# A nanobody against a clostridial helix-turn-helix domain

How do you grip a surface that mixes exposed carboxylates and amides with only a little hydrocarbon? Water already serves the polar groups well, so a binder has to offer them equally good partners while finding something nonpolar to lean on. That is our problem with this helix-turn-helix domain-containing protein from Clostridium paraputrificum.

Here is the target: MTQGEKLQKLIEDCFNGDRGECASILGISESTVSRIINGNNKPGRSVIAKIMNYCNENNIDFNKYLSF

And here is our starting nanobody, of 125 residues: QVQLVESGGGVVQTGDSLMLSCTVSGHTSGIKVMGWFRQTPRKQREFVAAIVLSDGVTIYGNSVKGRFTVSRDNAKNMVYLRMNSLKPEDTAVYFCAVRASLRYSLRQREYYYYWGQGTQVTVSS

Modelled complex:
Amino acid sequence: MTQGEKLQKLIEDCFNGDRGECASILGISESTVSRIINGNNKPGRSVIAKIMNYCNENNIDFNKYLSF
Amino acid sequence: QVQLVESGGGVVQTGDSLMLSCTVSGHTSGIKVMGWFRQTPRKQREFVAAIVLSDGVTIYGNSVKGRFTVSRDNAKNMVYLRMNSLKPEDTAVYFCAVRASLRYSLRQREYYYYWGQGTQVTVSS
């Protein structure tokens, strides 16, 4: 799965498909979420850290949603 | 245990404003989100609003967005719902609720584990 596909999976699994809620809870812009999902951008270190922090705070294996 | 007490309900006219309060007491150290839901007879509880206590992020139900504002006072363990431009359709019992996790959508009532008794809001034509 690409990083965009993994972010879409996170939104489906944890935010009931709501990109806006995902962006708000992760503390990133909706436009950043869209660019990553569409493959226009790779997530930078800040976005990766925010996904990792969300997963860690919620006892989620972040390897489901991030590639290393 | 956690105790939730709503206050501020009442009877108002269409177009009026009202502010609800929710006081949280007891073992509060695990609470991350406070939410507001409402229920009319013969319907399931509808999501109204929620606030993440650590950073103040807010989420609103589509029917109230732009009219209602949720806010918090962490020092007092209180959450408020300011309701503006009230309509008869807002008539319901309003419940505050809490949850310990951001893992699932804040709109999903099944992830809130303590609930208040509810306060009646009635909006007359």
């Amino acid at each position: 799965m690409t990083q965009g596909e993994k972010l879409q999976k996170l939104i489906e699994d944890c935010f009931n498909g709501d990109r806006g809620e995902c962006a708000s809870i992760l503390g990133i812009s909706e436009s950043t979420v869209s660019r990553i999902i569409n493959g226009n951008n790779k997530p930078g270190r800040s976005v990766i850290a925010k996904i990792m922090n969300y997963c860690n705070e919620n006892n989620i294996d972040f390897n489901k949603y991030l590639s290393f | 245990q956690v105790q939730l007490v709503e206050s501020g309900g009442g009877v108002v006219q269409t177009g009026d404003s009202l502010m609800l309060s929710c006081t949280v007491s007891g073992h509060t150290s695990g609470i991350k989100v406070m939410g507001w839901f409402r229920q009319t007879p013969r319907k399931q509880r509808e999501f109204v609003a929620a606030i993440v206590l650590s950073d103040g992020v807010t989420i609103y139900g589509n029917s109230v967005k732009g009219r209602f504002t949720v806010s918090r006072d962490n020092a007092k363990n209180m959450v408020y719902l300011r309701m503006n431009s009230l309509k008869p359709e807002d008539t319901a019992v309003y419940f505050c609720a809490v949850r310990a996790s951001l893992r699932y959508s804040l709109r999903q009532r099944e992830y809130y584990y303590y609930w208040g008794q509810g306060t009646q809001v009635t909006v007359s034509s």

Every structure and binding outcome here is a computed prediction, untested by experiment. Numbering runs sequentially along each chain, not by an antibody scheme.

At the start, the binder's CDR2 rests on the target's S24 and E21, while CDR3 stretches from the target's Y54 and N58 across to C14, F15 and D18. Substitutions are always in the binder, and each mutant is built on the running best and compared with it.

## CDR3 and its neighbors, from D18 to N58

We begin with V57T+R107G. V57 packs against the target's S24, and R107 forms salt bridges with its D18 and E21. Predicted binding goes down sharply, and no reliable pose emerges. Removing a cation from beside those carboxylates is a plausible cause, though the more polar threonine may contribute.

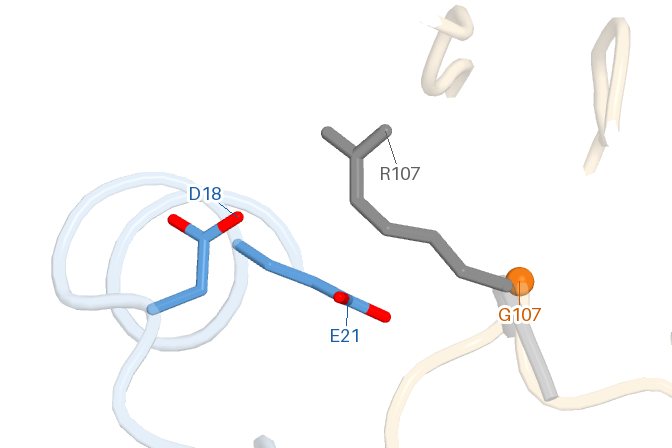
R107G on the earlier design's pose near target D18 and E21, with the old side chain gray, the new one orange and target residues blue. Throughout, dashed lines are the polar contacts of just the one model drawn; a bond that most other predictions lack is treated as absent in the text.

Next is S101A+Y104E. S101 hydrogen-bonds to the target's N58, while Y104 only grazes its D13, C14 and Y54. In this variant, the modelled interaction is greatly weakened, with no dependable placement. Glutamate may be repelled by D13, and alanine lacks the hydroxyl, but we cannot separate the effects.

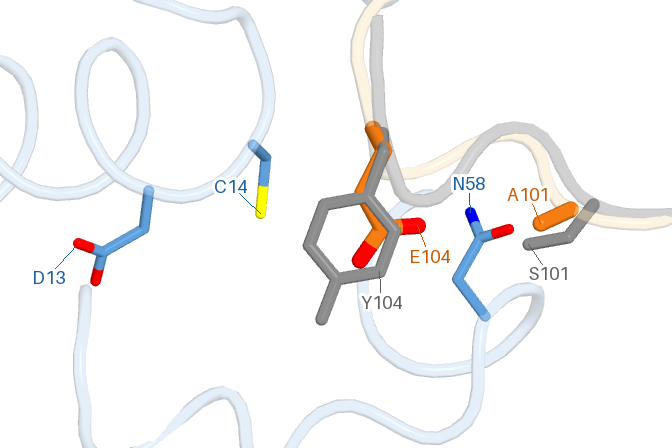
Y104E and S101A on the earlier pose, with target D13, C14 and N58.

Now take R103N+Y104F. R103 bonds through its backbone to the target's Y54 and N58 and packs against N58 and I60, with Y104 again at the fringe. In predicted binding, this is a long step backward. The pose is uncertain, so the contacts offer no explanation.

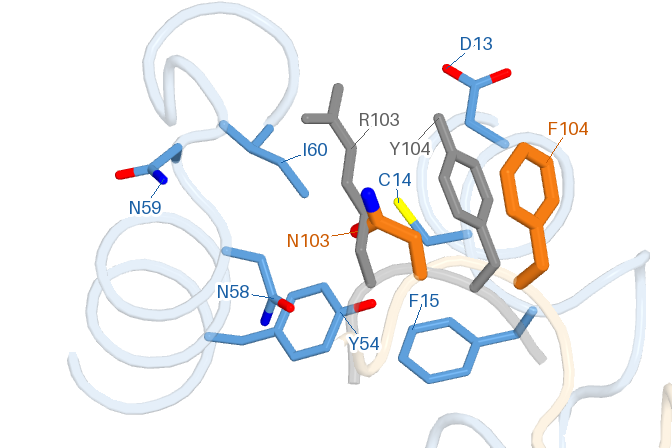
R103N and Y104F, with target residues including D13, C14, Y54, N58 and I60.

In L102M+Y104H, we replace that same tyrosine along with a leucine whose backbone bonds to the target's Y54 and N58. This pair is predicted to make the binder far superior, and it becomes the running best. M102 keeps the backbone bonds and adds packing on the target's I25, which the binder's V57 now reaches too. H104 just brushes D13 and C14. The hydrogen bonds from S101 and the R103 backbone to N58 disappear. Better burial of I25 may outweigh them, although the credit belongs to the pair.

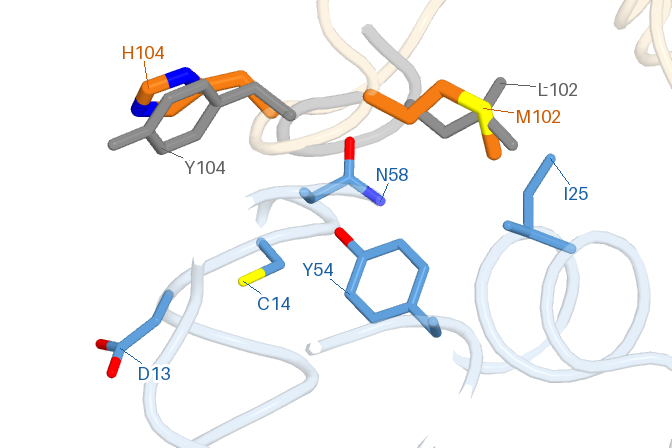
L102M and Y104H, with target D13, C14, I25, Y54 and N58.

What about R107K alone, at the arginine that bridges the target's D18 and E21? Computationally, this binder compares favorably, and we carry it forward. Lysine retains only the D18 salt bridge, and a hydrogen bond from the binder's K32 to the target's E57 backbone is lost. Those contacts don't explain the gain, but they suggest that the bridge to E21 is dispensable.

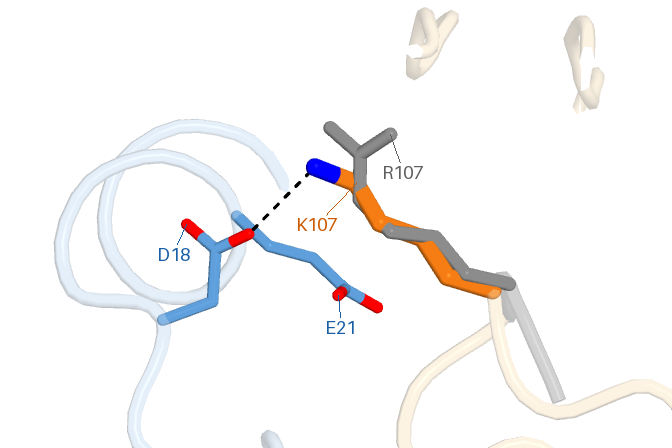
R107K, with target D18 and E21.

Then comes D55N+R103D. D55 has no persistent target contact, while R103 now hydrogen-bonds to the backbone of the target's N58 and N59 and packs against N58 and I60. Predicted binding goes up, so both substitutions stay. N55 remains out of contact, and D103 merely packs on N58. Perhaps the loop settles better, but the contacts give no clear reason, and neither change is tested alone.

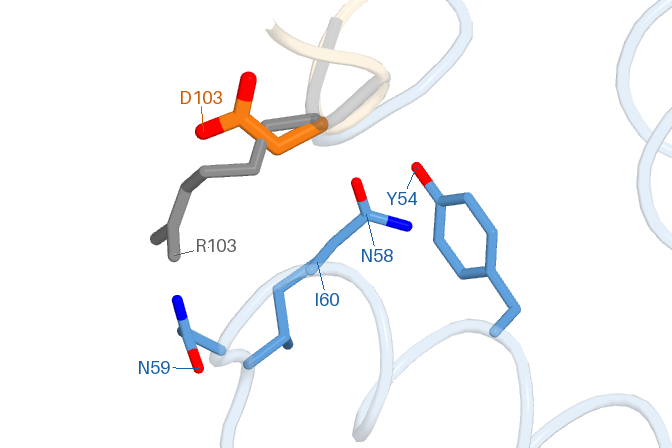
R103D, with target Y54, N58, N59 and I60.

## The E21–I25 helix and the loop around D18

Consider I59F+L106Y. The binder's I59 packs against the target's E21 and I25, and the L106 backbone hydrogen-bonds to E21. The predicted interaction is severely weakened, and the model cannot settle on a complex. Aromatic rings may be too bulky for one or both positions.

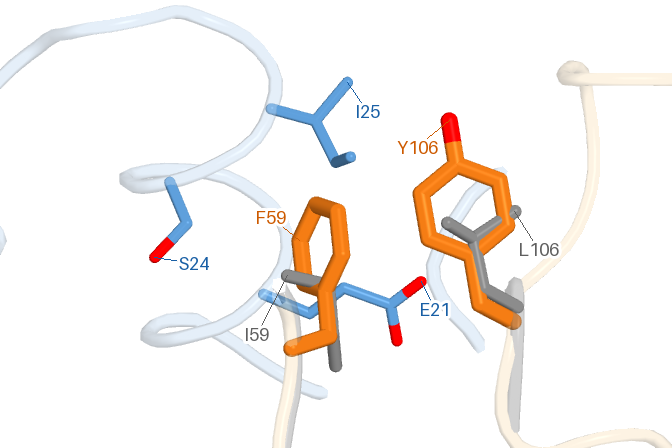
I59F and L106Y on the earlier pose, with target E21, S24 and I25.

K107Q replaces only the lysine that pairs with the target's D18. In computed binding, it is a major step backward, leaving no trustworthy pose. Glutamine is fairly long and can donate hydrogen bonds, but it is neutral. Since both arginine and lysine support a complex, positive charge is probably what matters here.

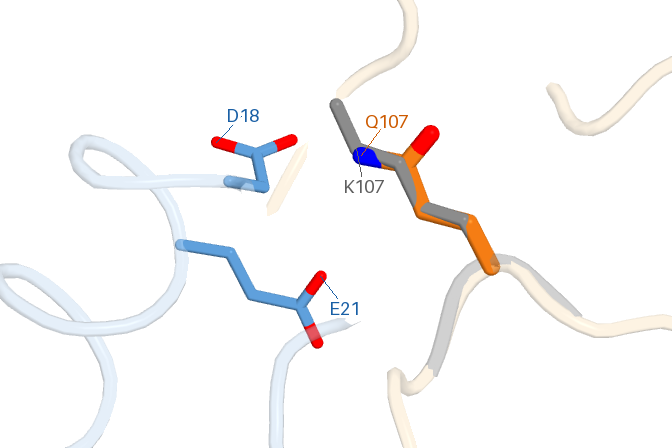
K107Q on the earlier pose, with target D18 and E21.

With I59H+H104L, we change the isoleucine lying on the target's E21 and I25, and the histidine skimming its D13, C14 and Y54. The predictions make this binder far inferior, without a convincing placement. A polar ring may cover I25 poorly, or leucine may not suit the edge beside D13.

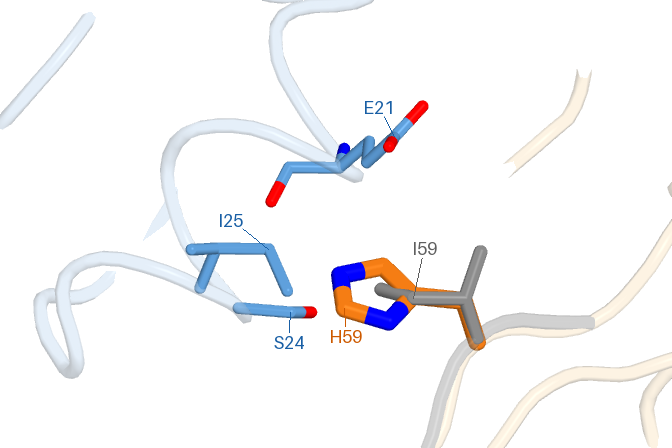
I59H on the earlier pose, with target E21, S24 and I25.

V57L+H104Y enlarges the valine resting on the target's S24 and I25, and returns the lightly touching histidine to tyrosine. Computationally, it compares very unfavorably, and its pose is unresolved. Leucine may crowd the helix, or histidine may matter more than its faint contacts suggest.

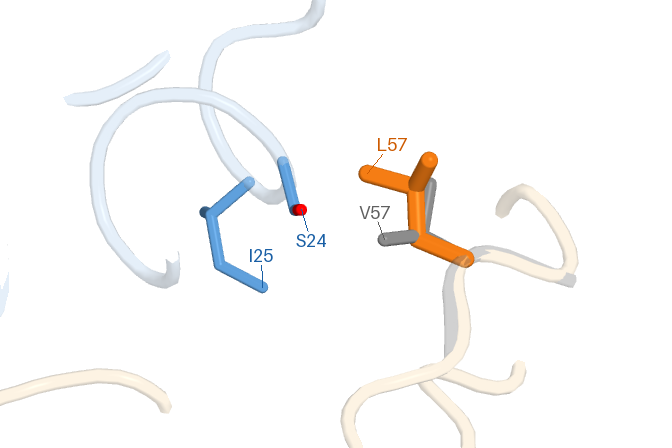
V57L on the earlier pose, with target S24 and I25.

Now try K107G+Q108D, where K107 pairs with the target's D18 and Q108 packs against its N16. Predicted binding drops steeply, with no credible complex. We have removed a positive charge and added a negative one near D18, so an electrostatic penalty is likely.

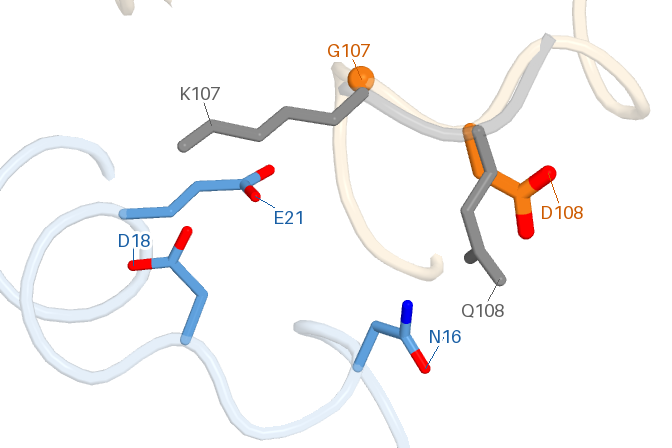
K107G and Q108D on the earlier pose, with target N16, D18 and E21.

H104Y+L106I alters the histidine at the fringe of the target's D13, C14 and Y54, and the leucine whose backbone bonds to E21. The modelled interaction is much weakened, and no firm pose appears. H104Y has now featured in two large losses, which casts suspicion on it without isolating it.

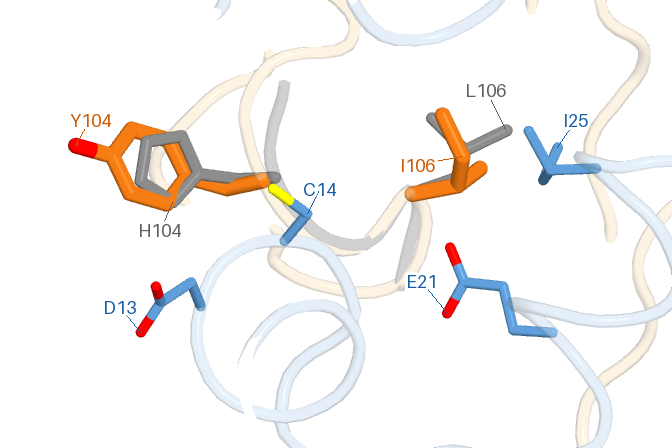
L106I and H104Y on the earlier pose, with target D13, C14, E21 and I25.

L106D+K107L changes the neighbors that hold the target's E21, by a backbone bond, and D18, by a salt bridge. In predicted binding, this is a large step backward, again without a reliable pose. Losing the cation could be enough, and aspartate near E21 probably adds repulsion.

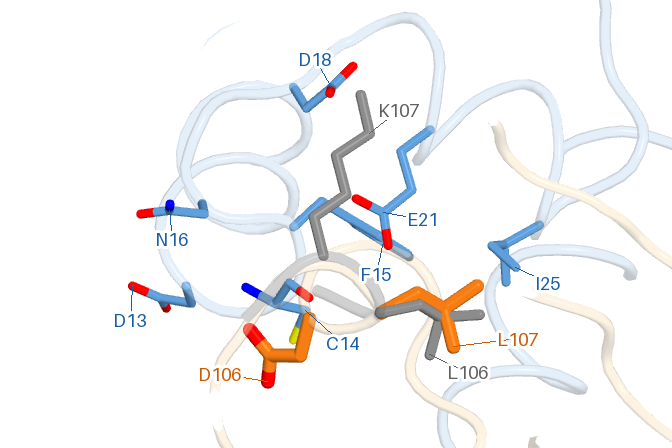
L106D and K107L on the earlier pose, with target residues including D18, E21 and I25.

## The flanks at N16 and N58, and the helix between

In M102L+Q108R, the old methionine packs on the target's I25 and bonds through its backbone to Y54 and N58, while the glutamine lies against N16. The pair is predicted to make the binder inferior. L102 keeps all of methionine's contacts, so reaching I25 does not require methionine. R108 hardly meets N16, which may account for the loss, though leucine could also fit less well.

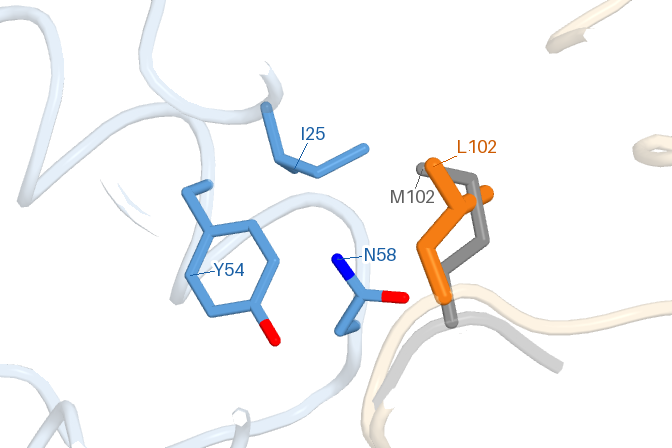
M102L, with target I25, Y54 and N58.

D103Q+Q108N changes the residues packing on the target's N58 and N16, respectively. Computationally, this binder compares very poorly. Q103 makes a backbone bond to Y54 and packs on I60, and the binder's K32 regains its bond to the target's E57 backbone. The shorter N108, however, loses steady contact. Letting go of N16 may be costly, or the shift at 103 may itself be unfavorable.

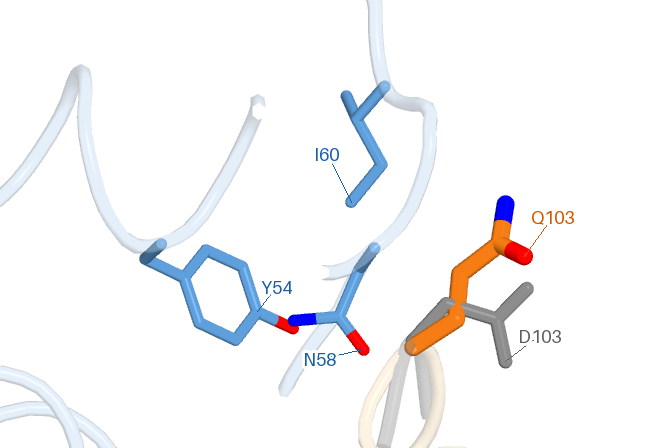
D103Q, with target Y54, N58 and I60.

D103G+L106A trims the aspartate against the target's N58 and the leucine backbone-bonded to E21. Predicted binding goes down a long way. Yet A106 keeps that bond, G103 makes a backbone bond to N58, and the K32 bond returns. The side chains may help shape CDR3 in ways that these hydrogen bonds cannot replace.

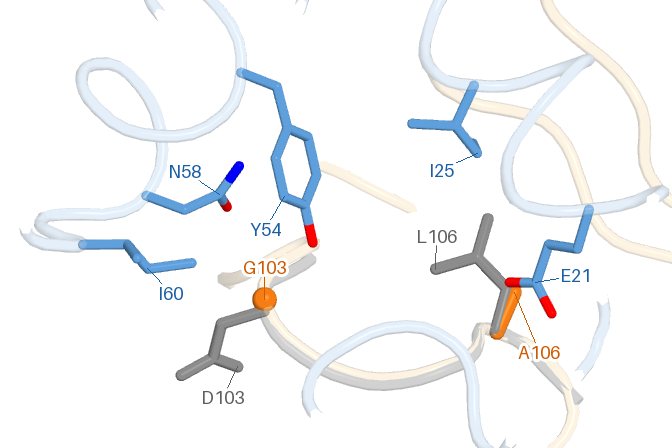
D103G and L106A, with target E21, I25, Y54, N58 and I60.

L106I+Q108R again involves the backbone partner of the target's E21 and the glutamine on N16. The predicted interaction is weakened. I106 preserves the bond and even packs on E21, while R108 makes only a glancing contact with N16. Both Q108R mutants loosen that contact and fall behind, which suggests a shared cause.

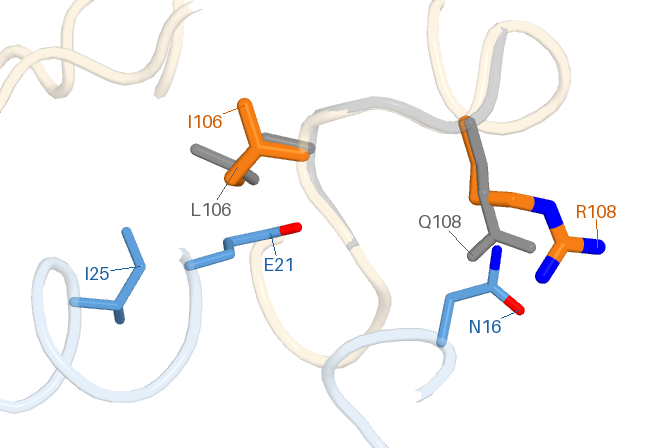
L106I and Q108R, with target N16, E21 and I25.

I59T+L106I pairs the same leucine substitution with one at the isoleucine covering the target's E21 and I25. In predicted binding, it is a step backward. I106 retains the backbone bond, but T59 no longer touches the target steadily. Threonine is probably too small and polar to cover the helix, though I106 may share the blame.

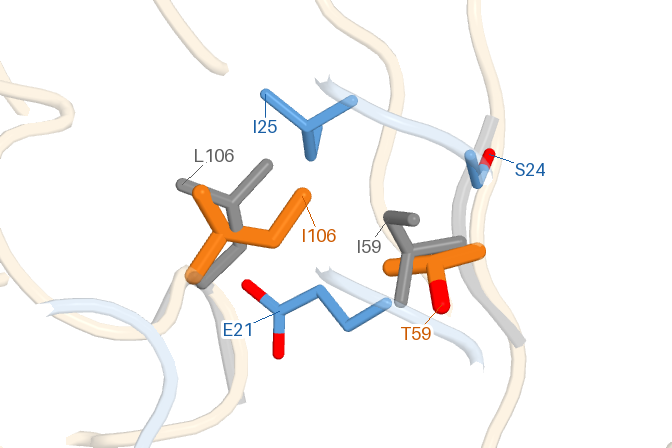
L106I and I59T, with target E21, S24 and I25.

## What this target asks of a binder

The best design overall carries D55N+L102M+R103D+Y104H+R107K. It has a confidently modelled interface and is predicted to bind far better than the start.

Its sequence is: QVQLVESGGGVVQTGDSLMLSCTVSGHTSGIKVMGWFRQTPRKQREFVAAIVLSNGVTIYGNSVKGRFTVSRDNAKNMVYLRMNSLKPEDTAVYFCAVRASMDHSLKQREYYYYWGQGTQVTVSS

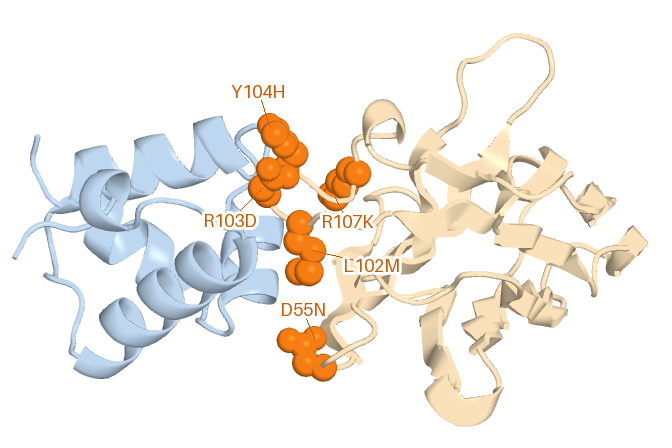
The whole final complex, with the target pale blue, the binder pale orange and side chains that differ from the start as orange spheres.

The predictions favor a positive charge at binder position 107 facing the target's D18, with lysine ahead of arginine. That is our cleanest lesson, because single substitutions support it. They also favor nonpolar, non-aromatic side chains around the target's I25, supplied by V57, I59 and M102.

CDR3 supplies the hydrogen bonds. Its backbone meets the target's Y54 and N58 at 102, C14 at 105 and E21 at 106. The binder's S105, never varied, also bonds to E21 and packs on F15. On evidence from paired changes, the predictions prefer aspartate at 103 against N58, histidine at 104, leucine at 106 and glutamine at 108 against N16.

They argue against a neutral residue at 107 and, more tentatively, against acids at 104, 106 or 108, rings at 59 or 106, and shrinking 59, 106 or 108. They also caution against adding contacts for their own sake, since several designs gain hydrogen bonds and still lose predicted binding.